The most distinctive residue of this site is a serine, set just after an aspartate at the start of a helix. The target is a bacterial acyl carrier protein, and this serine normally bears the phosphopantetheine arm that holds growing acyl chains. All structures here, and every gain, loss or lack of change, are computational estimates rather than measurements.

Target: MTRDEIIAGVNEILIEGFEVEPGVLKPEADLREDLELDSLDAVDLVVALEKKFKFRIQEPDARAMKKLGDIYDYIEKRPGGRKEEKSE

Starting binder, a nanobody: QVQLVESGGGLVQPGGSLRLSCAASGFTISVYLMSWVRQAPGEGFEWVSSISERGRTRDGDSAKGRFTTSRDDAKNTLYLQMSNLQPEDTGVYYCATYKDYFLSPTLASWGQGTQVTVSS

Numbering is sequential along each chain and follows no antibody scheme. The serine is the target's S39, flanked by D38 and L40 and close to the acidic D41 and D44. The binder's CDR1 and CDR2 loops meet this stretch, while its CDR3 reaches a greasy patch around the target's L31, A42, V46 and M65. All replacements are in the binder, and the starting design is the first lead.

## Trial 1: positions 54 and 102

R54->I with F102->I is predicted to be very harmful. In the current lead, R54 of CDR2 hydrogen-bonds to the backbone of the target's E36, and F102 of CDR3 rests against the target's L31, R32, L37, D38 and A42. The variant has no reliable placement. Isoleucine's side chain cannot donate that bond, and its branching may suit neither loop.

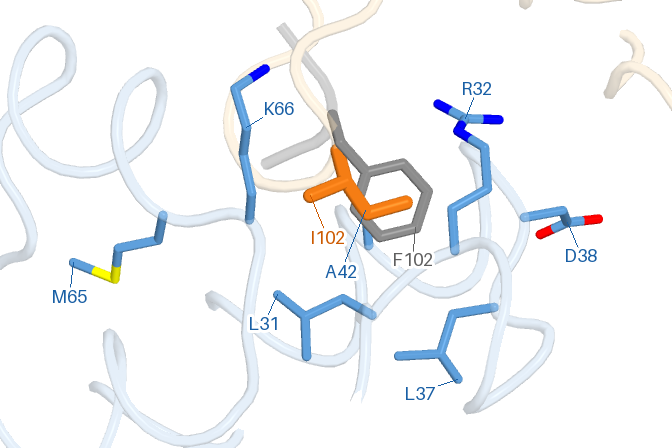
F102->I near the target's L31, R32, L37, D38 and A42, with the old side chain gray, the new one orange and target residues blue. Throughout, dashed lines are the polar contacts of just the one model drawn; the text follows the consensus of the predictions, so the two can differ.

## Trial 2: positions 33 and 52

With L33->M and S52->R, predicted affinity decreases sharply. L33 of CDR1 lies against the target's S39 and L40, and S52 of CDR2 hydrogen-bonds to the target's D38. No dependable complex emerges after the change. Arginine suits an acidic surface in principle, but may be too large for the space a serine fills.

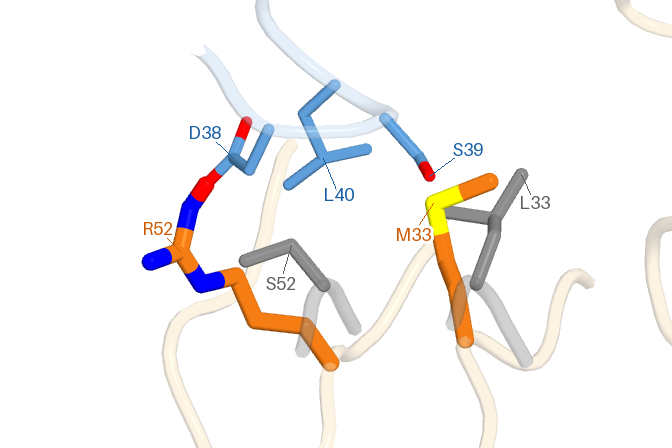
S52->R and L33->M beside the target's D38, S39 and L40.

## Trial 3: positions 57 and 100

T57->V and D100->T together are predicted to diminish binding. T57 only grazes the target's L40, and valine makes no lasting contact. D100 forms a salt bridge with the target's R32, whereas threonine holds on to nothing. Giving up that contact with no substitute is the likelier cost, despite a new hydrogen bond from the binder's S104 to the target's E59.

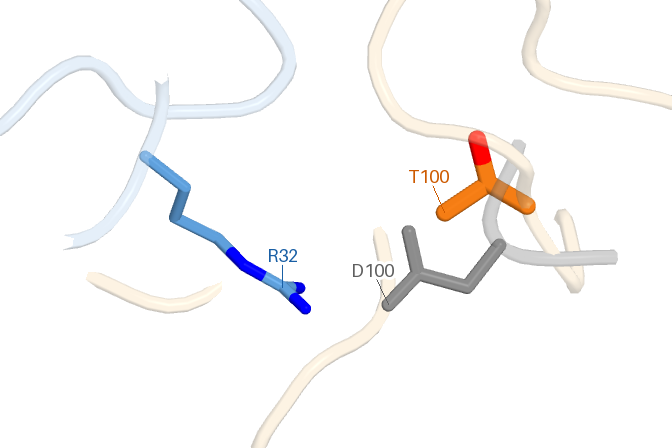
D100->T and the target's R32.

## Trial 4: positions 54 and 102

The modelled interaction gets stronger with R54->K and F102->G. Lysine keeps the positive charge and the hydrogen bond to the target's E36 backbone. Glycine gives up the ring's contacts but forms a backbone-to-backbone hydrogen bond with the target's R63. The binder's L103 now reaches the target's L45, and its D100 bonds to the target's S39. A more flexible CDR3 may settle closer, though neither replacement is tested alone. Both enter the current lead.

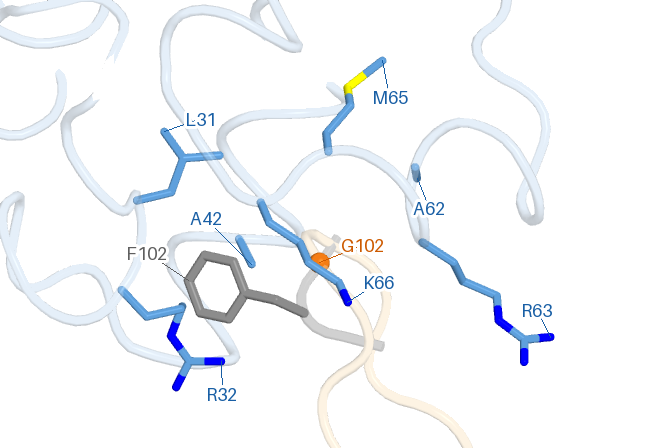
F102->G among the target's L31, R32, A62, R63 and M65.

## Trial 5: positions 56 and 107

A variant carrying R56->T and L107->P is predicted to bind far more weakly. R56 forms salt bridges with the target's D38 and D41, which threonine cannot make. L107 has no persistent target contact, but proline restricts the backbone and could distort CDR3. The variant's position on the target is too uncertain to separate these explanations.

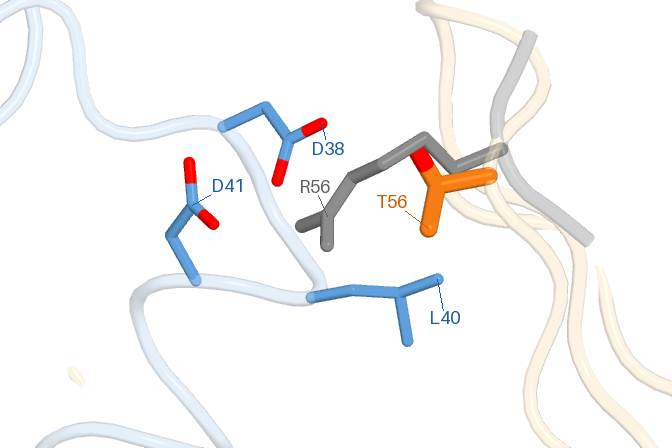
R56->T near the target's D38, L40 and D41.

## Trial 6: positions 53 and 101

E53->T paired with Y101->D is predicted to diminish binding severely. E53 hydrogen-bonds to both the side chain and backbone of the target's S39 and forms a salt bridge with its R32, while Y101 leans on the target's R63. No trustworthy arrangement remains. Threonine is probably too short for glutamate's network, and aspartate lacks tyrosine's broad face.

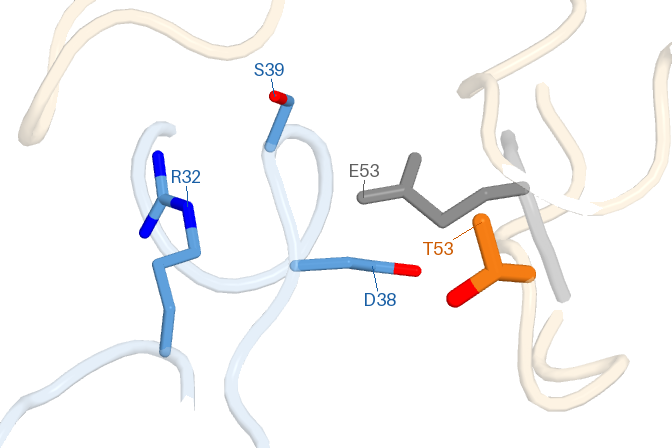
E53->T with the target's R32, D38 and S39.

## Trial 7: positions 100 and 102

After D100->Q and G102->D, the modelled interaction gets much weaker. Glutamine merely brushes the target's R32, losing aspartate's salt bridge and its hydrogen bond to the target's S39. D102 touches the target's R63 but lacks glycine's backbone bond. The binder's Y101, L103 and S104 each lose a contact too, suggesting that much of CDR3 is unsettled.

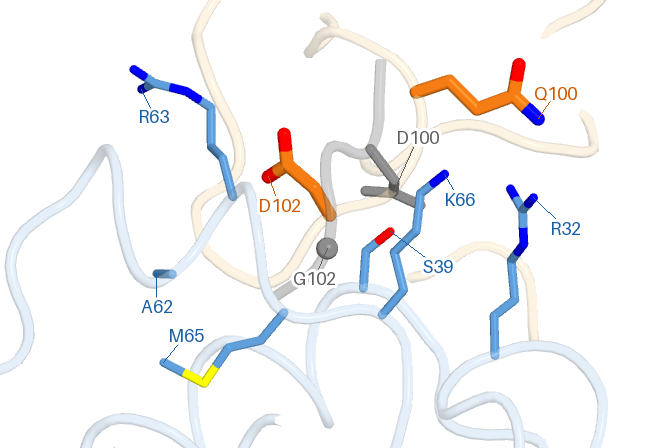
G102->D and D100->Q near the target's R32, S39, A62 and R63.

## Trial 8: positions 52 and 100

Predicted affinity decreases with S52->Y and D100->E. Tyrosine lies against the target's S39 and L40 but loses serine's hydrogen bond to D38. Glutamate keeps the salt bridge to the target's R32 but not the bond to S39. The binder's K54 gains a salt bridge, while its R58 loses one and its L33 leaves the target's L40, perhaps crowded out by the ring.

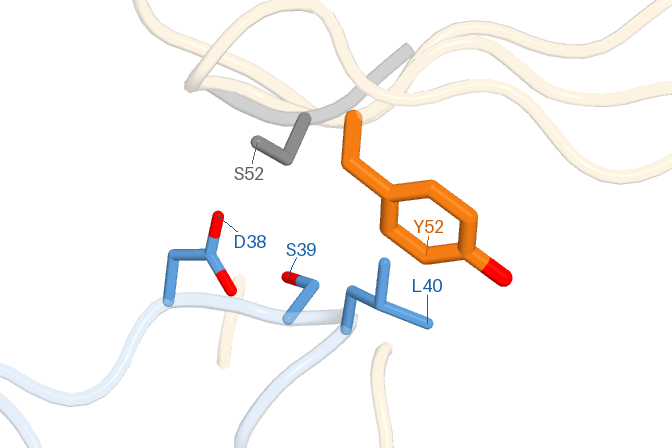
S52->Y against the target's D38, S39 and L40.

## Trial 9: positions 101 and 104

Combining Y101->P with S104->L is predicted to be highly harmful. Proline abandons tyrosine's contact with the target's R63 and only skims its R32 and K66. Leucine loses serine's hydrogen bond to the target's E59 but covers E59, A62 and R63. Proline is the more plausible culprit, since it both removes a ring and constrains the loop.

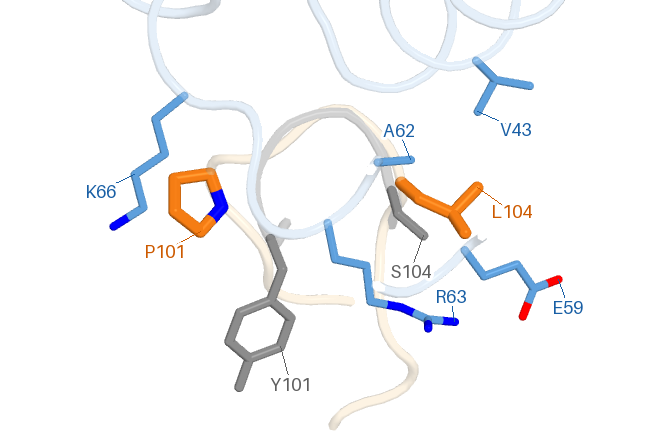
S104->L and Y101->P near the target's E59, A62, R63 and K66.

## Trial 10: positions 100 and 104

D100->M with S104->L is predicted to boost binding. Methionine trades aspartate's salt bridge and hydrogen bond for close contact with the target's R32 and S39, and leucine again covers the target's E59, A62 and R63. Long charged side chains have hydrocarbon stems, which may explain why nonpolar partners suit them here. Both replacements join the current lead, and leucine's presence in it points further to proline in trial 9.

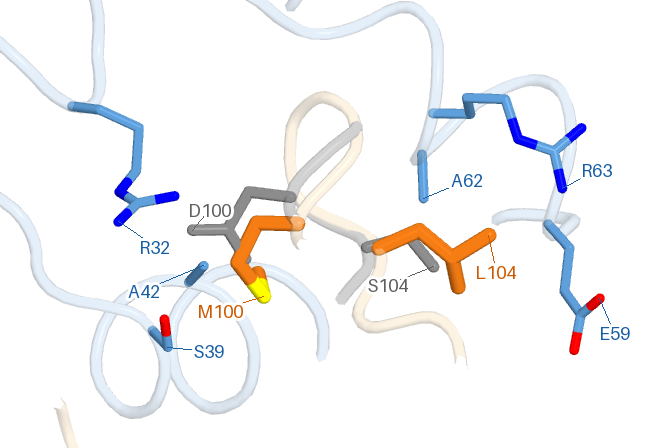
S104->L and D100->M with the target's R32, S39, E59, A62 and R63.

## Trial 11: positions 57 and 104

With T57->V and L104->A, the design is predicted to bind more weakly. Valine, like threonine, scarcely reaches the target's L40. Alanine still touches the target's A62 and R63 but falls short of E59. The smaller covered surface probably explains the decrease, even though the binder's T106 gains a hydrogen bond to the target's R63.

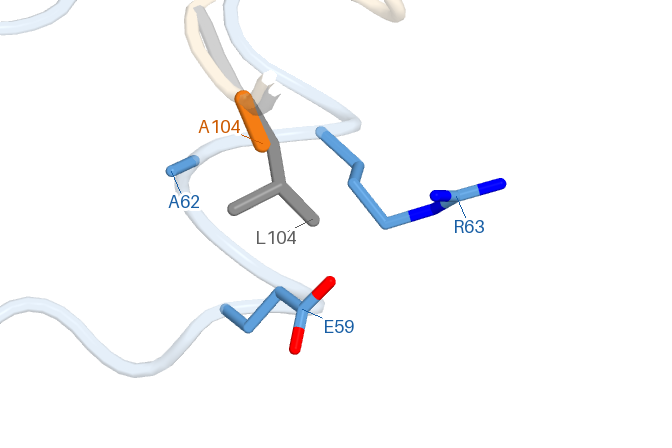
L104->A beside the target's E59, A62 and R63.

## Trial 12: positions 33 and 50

L33->G together with S50->L is predicted to be harmful. Glycine loses leucine's contact with the target's L40 and hardly meets S39. The new leucine in CDR2 does reach the target's L40, which serine only grazed, but apparently cannot stand in for L33. The binder's E53 also moves close to the like-charged D38 of the target.

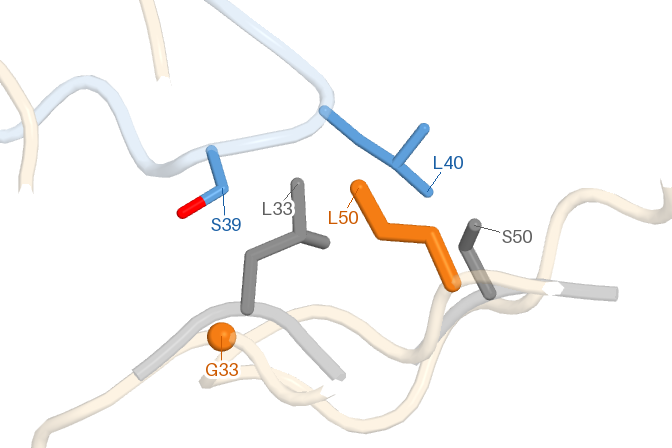
L33->G and S50->L at the target's S39 and L40.

## Trial 13: positions 33 and 103

Predicted affinity decreases steeply with L33->V and L103->N. Valine keeps contact with the target's S39 and L40 and adds V43. L103 nestles among the target's L31, A42, L45, V46 and M65, but asparagine turns toward the target's D30 and K66 and hydrogen-bonds there. The whole binder shifts, breaking the bond from its S52 to the target's D38. A polar amide seems a poor substitute for a hydrophobic anchor.

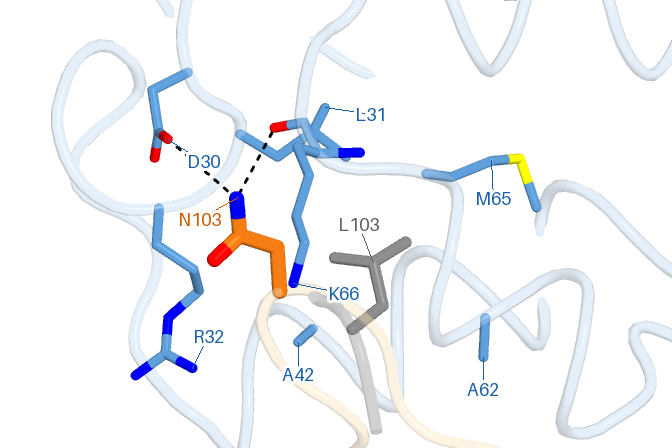
L103->N among the target's D30, L31, A42, M65 and K66.

## Trial 14: positions 53 and 105

E53->D and P105->R make the modelled interaction much weaker. Aspartate retains the salt bridge to the target's R32 and hydrogen bonds to its S39, though it no longer rests against D38. Arginine touches the target's V43, as proline does. The binder's M100 loses the target's R32, and its G102 loses the backbone bond. These modest changes do not fully explain so large a drop.

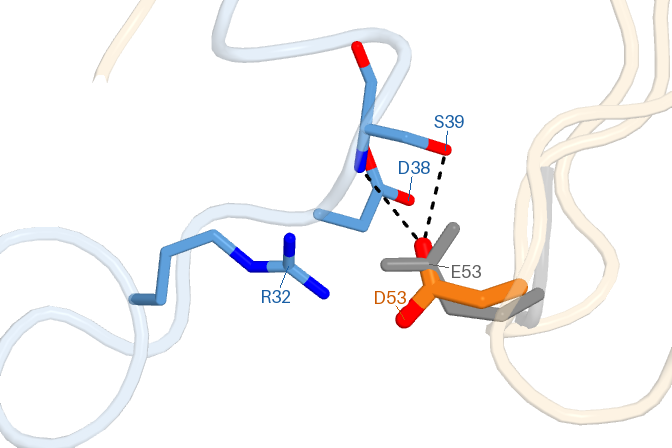
E53->D with the target's R32, D38 and S39.

## Trial 15: positions 31 and 105

The variant with V31->D and P105->V is predicted to bind more tightly. V31 of CDR1 has no stable target contact, whereas D31 hydrogen-bonds through its backbone to the target's R32, whose positive charge may also favor aspartate. V105 keeps proline's contact with the target's V43 and adds S39. The binder's G102 loses its backbone bond, so that bond appears dispensable. Either replacement could supply the gain, and both pass into the current lead.

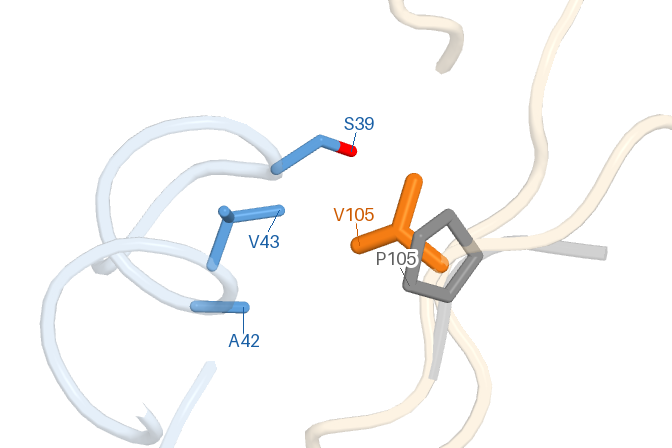
P105->V near the target's S39, A42 and V43.

## Trial 16: positions 56 and 57

R56->T with T57->V is predicted to be harmless, leaving binding about the same. T56 still touches the target's L40 but forfeits arginine's salt bridges to D38, D41 and D44, and position 57 stays clear of the target. Those bridges may add little because water competes for them. The result suggests that L107->P caused the loss in trial 5, although the lead then differed. Neither replacement is kept.

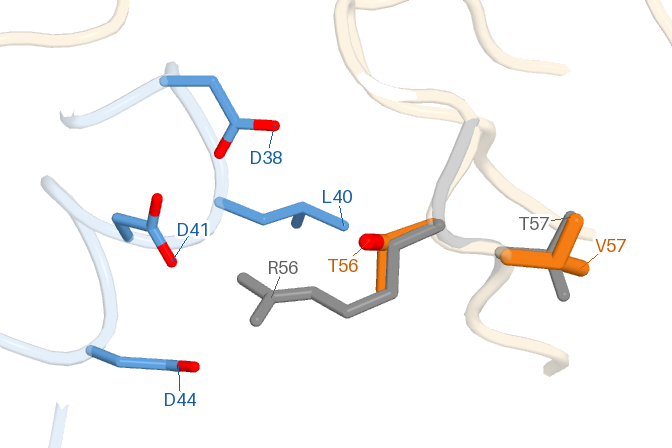
R56->T and T57->V near the target's D38, L40, D41 and D44.

## The resulting design

The best design comes from trial 15 and carries V31->D, R54->K, D100->M, F102->G, S104->L and P105->V. It is predicted to bind far more tightly than the start, and its modelled interface is confident.

Final binder: QVQLVESGGGLVQPGGSLRLSCAASGFTISDYLMSWVRQAPGEGFEWVSSISEKGRTRDGDSAKGRFTTSRDDAKNTLYLQMSNLQPEDTGVYYCATYKMYGLLVTLASWGQGTQVTVSS

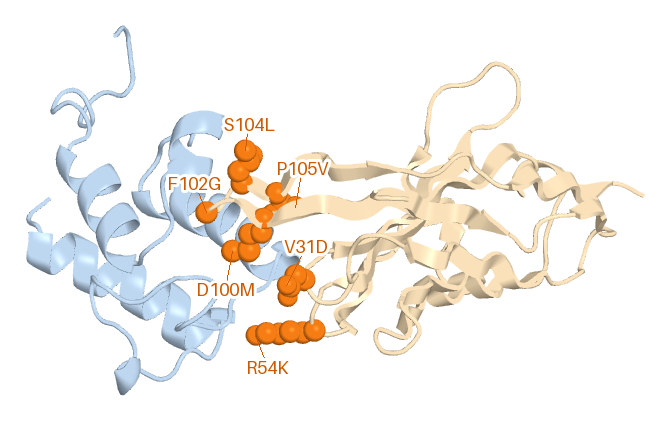
The final complex, with the target pale blue, the binder pale orange and the side chains that differ from the start as orange spheres.

## What the target asks of a binder

Replacements come in pairs, so individual preferences remain inferences. The predictions favor a largely nonpolar CDR3. The binder's L103 anchors in the patch around the target's L31, A42, L45, V46 and M65, next to a flexible glycine at 102. Methionine at 100 meets the target's R32, tyrosine at 101 and leucine at 104 cover its R63, and valine at 105 meets its V43.

Around the target's D38, S39 and L40, the predictions favor leucine at binder position 33, a small hydrogen-bonding serine at 52, glutamate at 53 and lysine at 54, with aspartate at 31 near the target's R32. The salt bridges from binder position 56 appear optional.

They disfavor bulk at binder position 52, a polar side chain at 103, shortening at 33, 53 or 104, and new prolines at 101 or 107. Close fit and a well-seated CDR3 seem to matter more than accumulating salt bridges.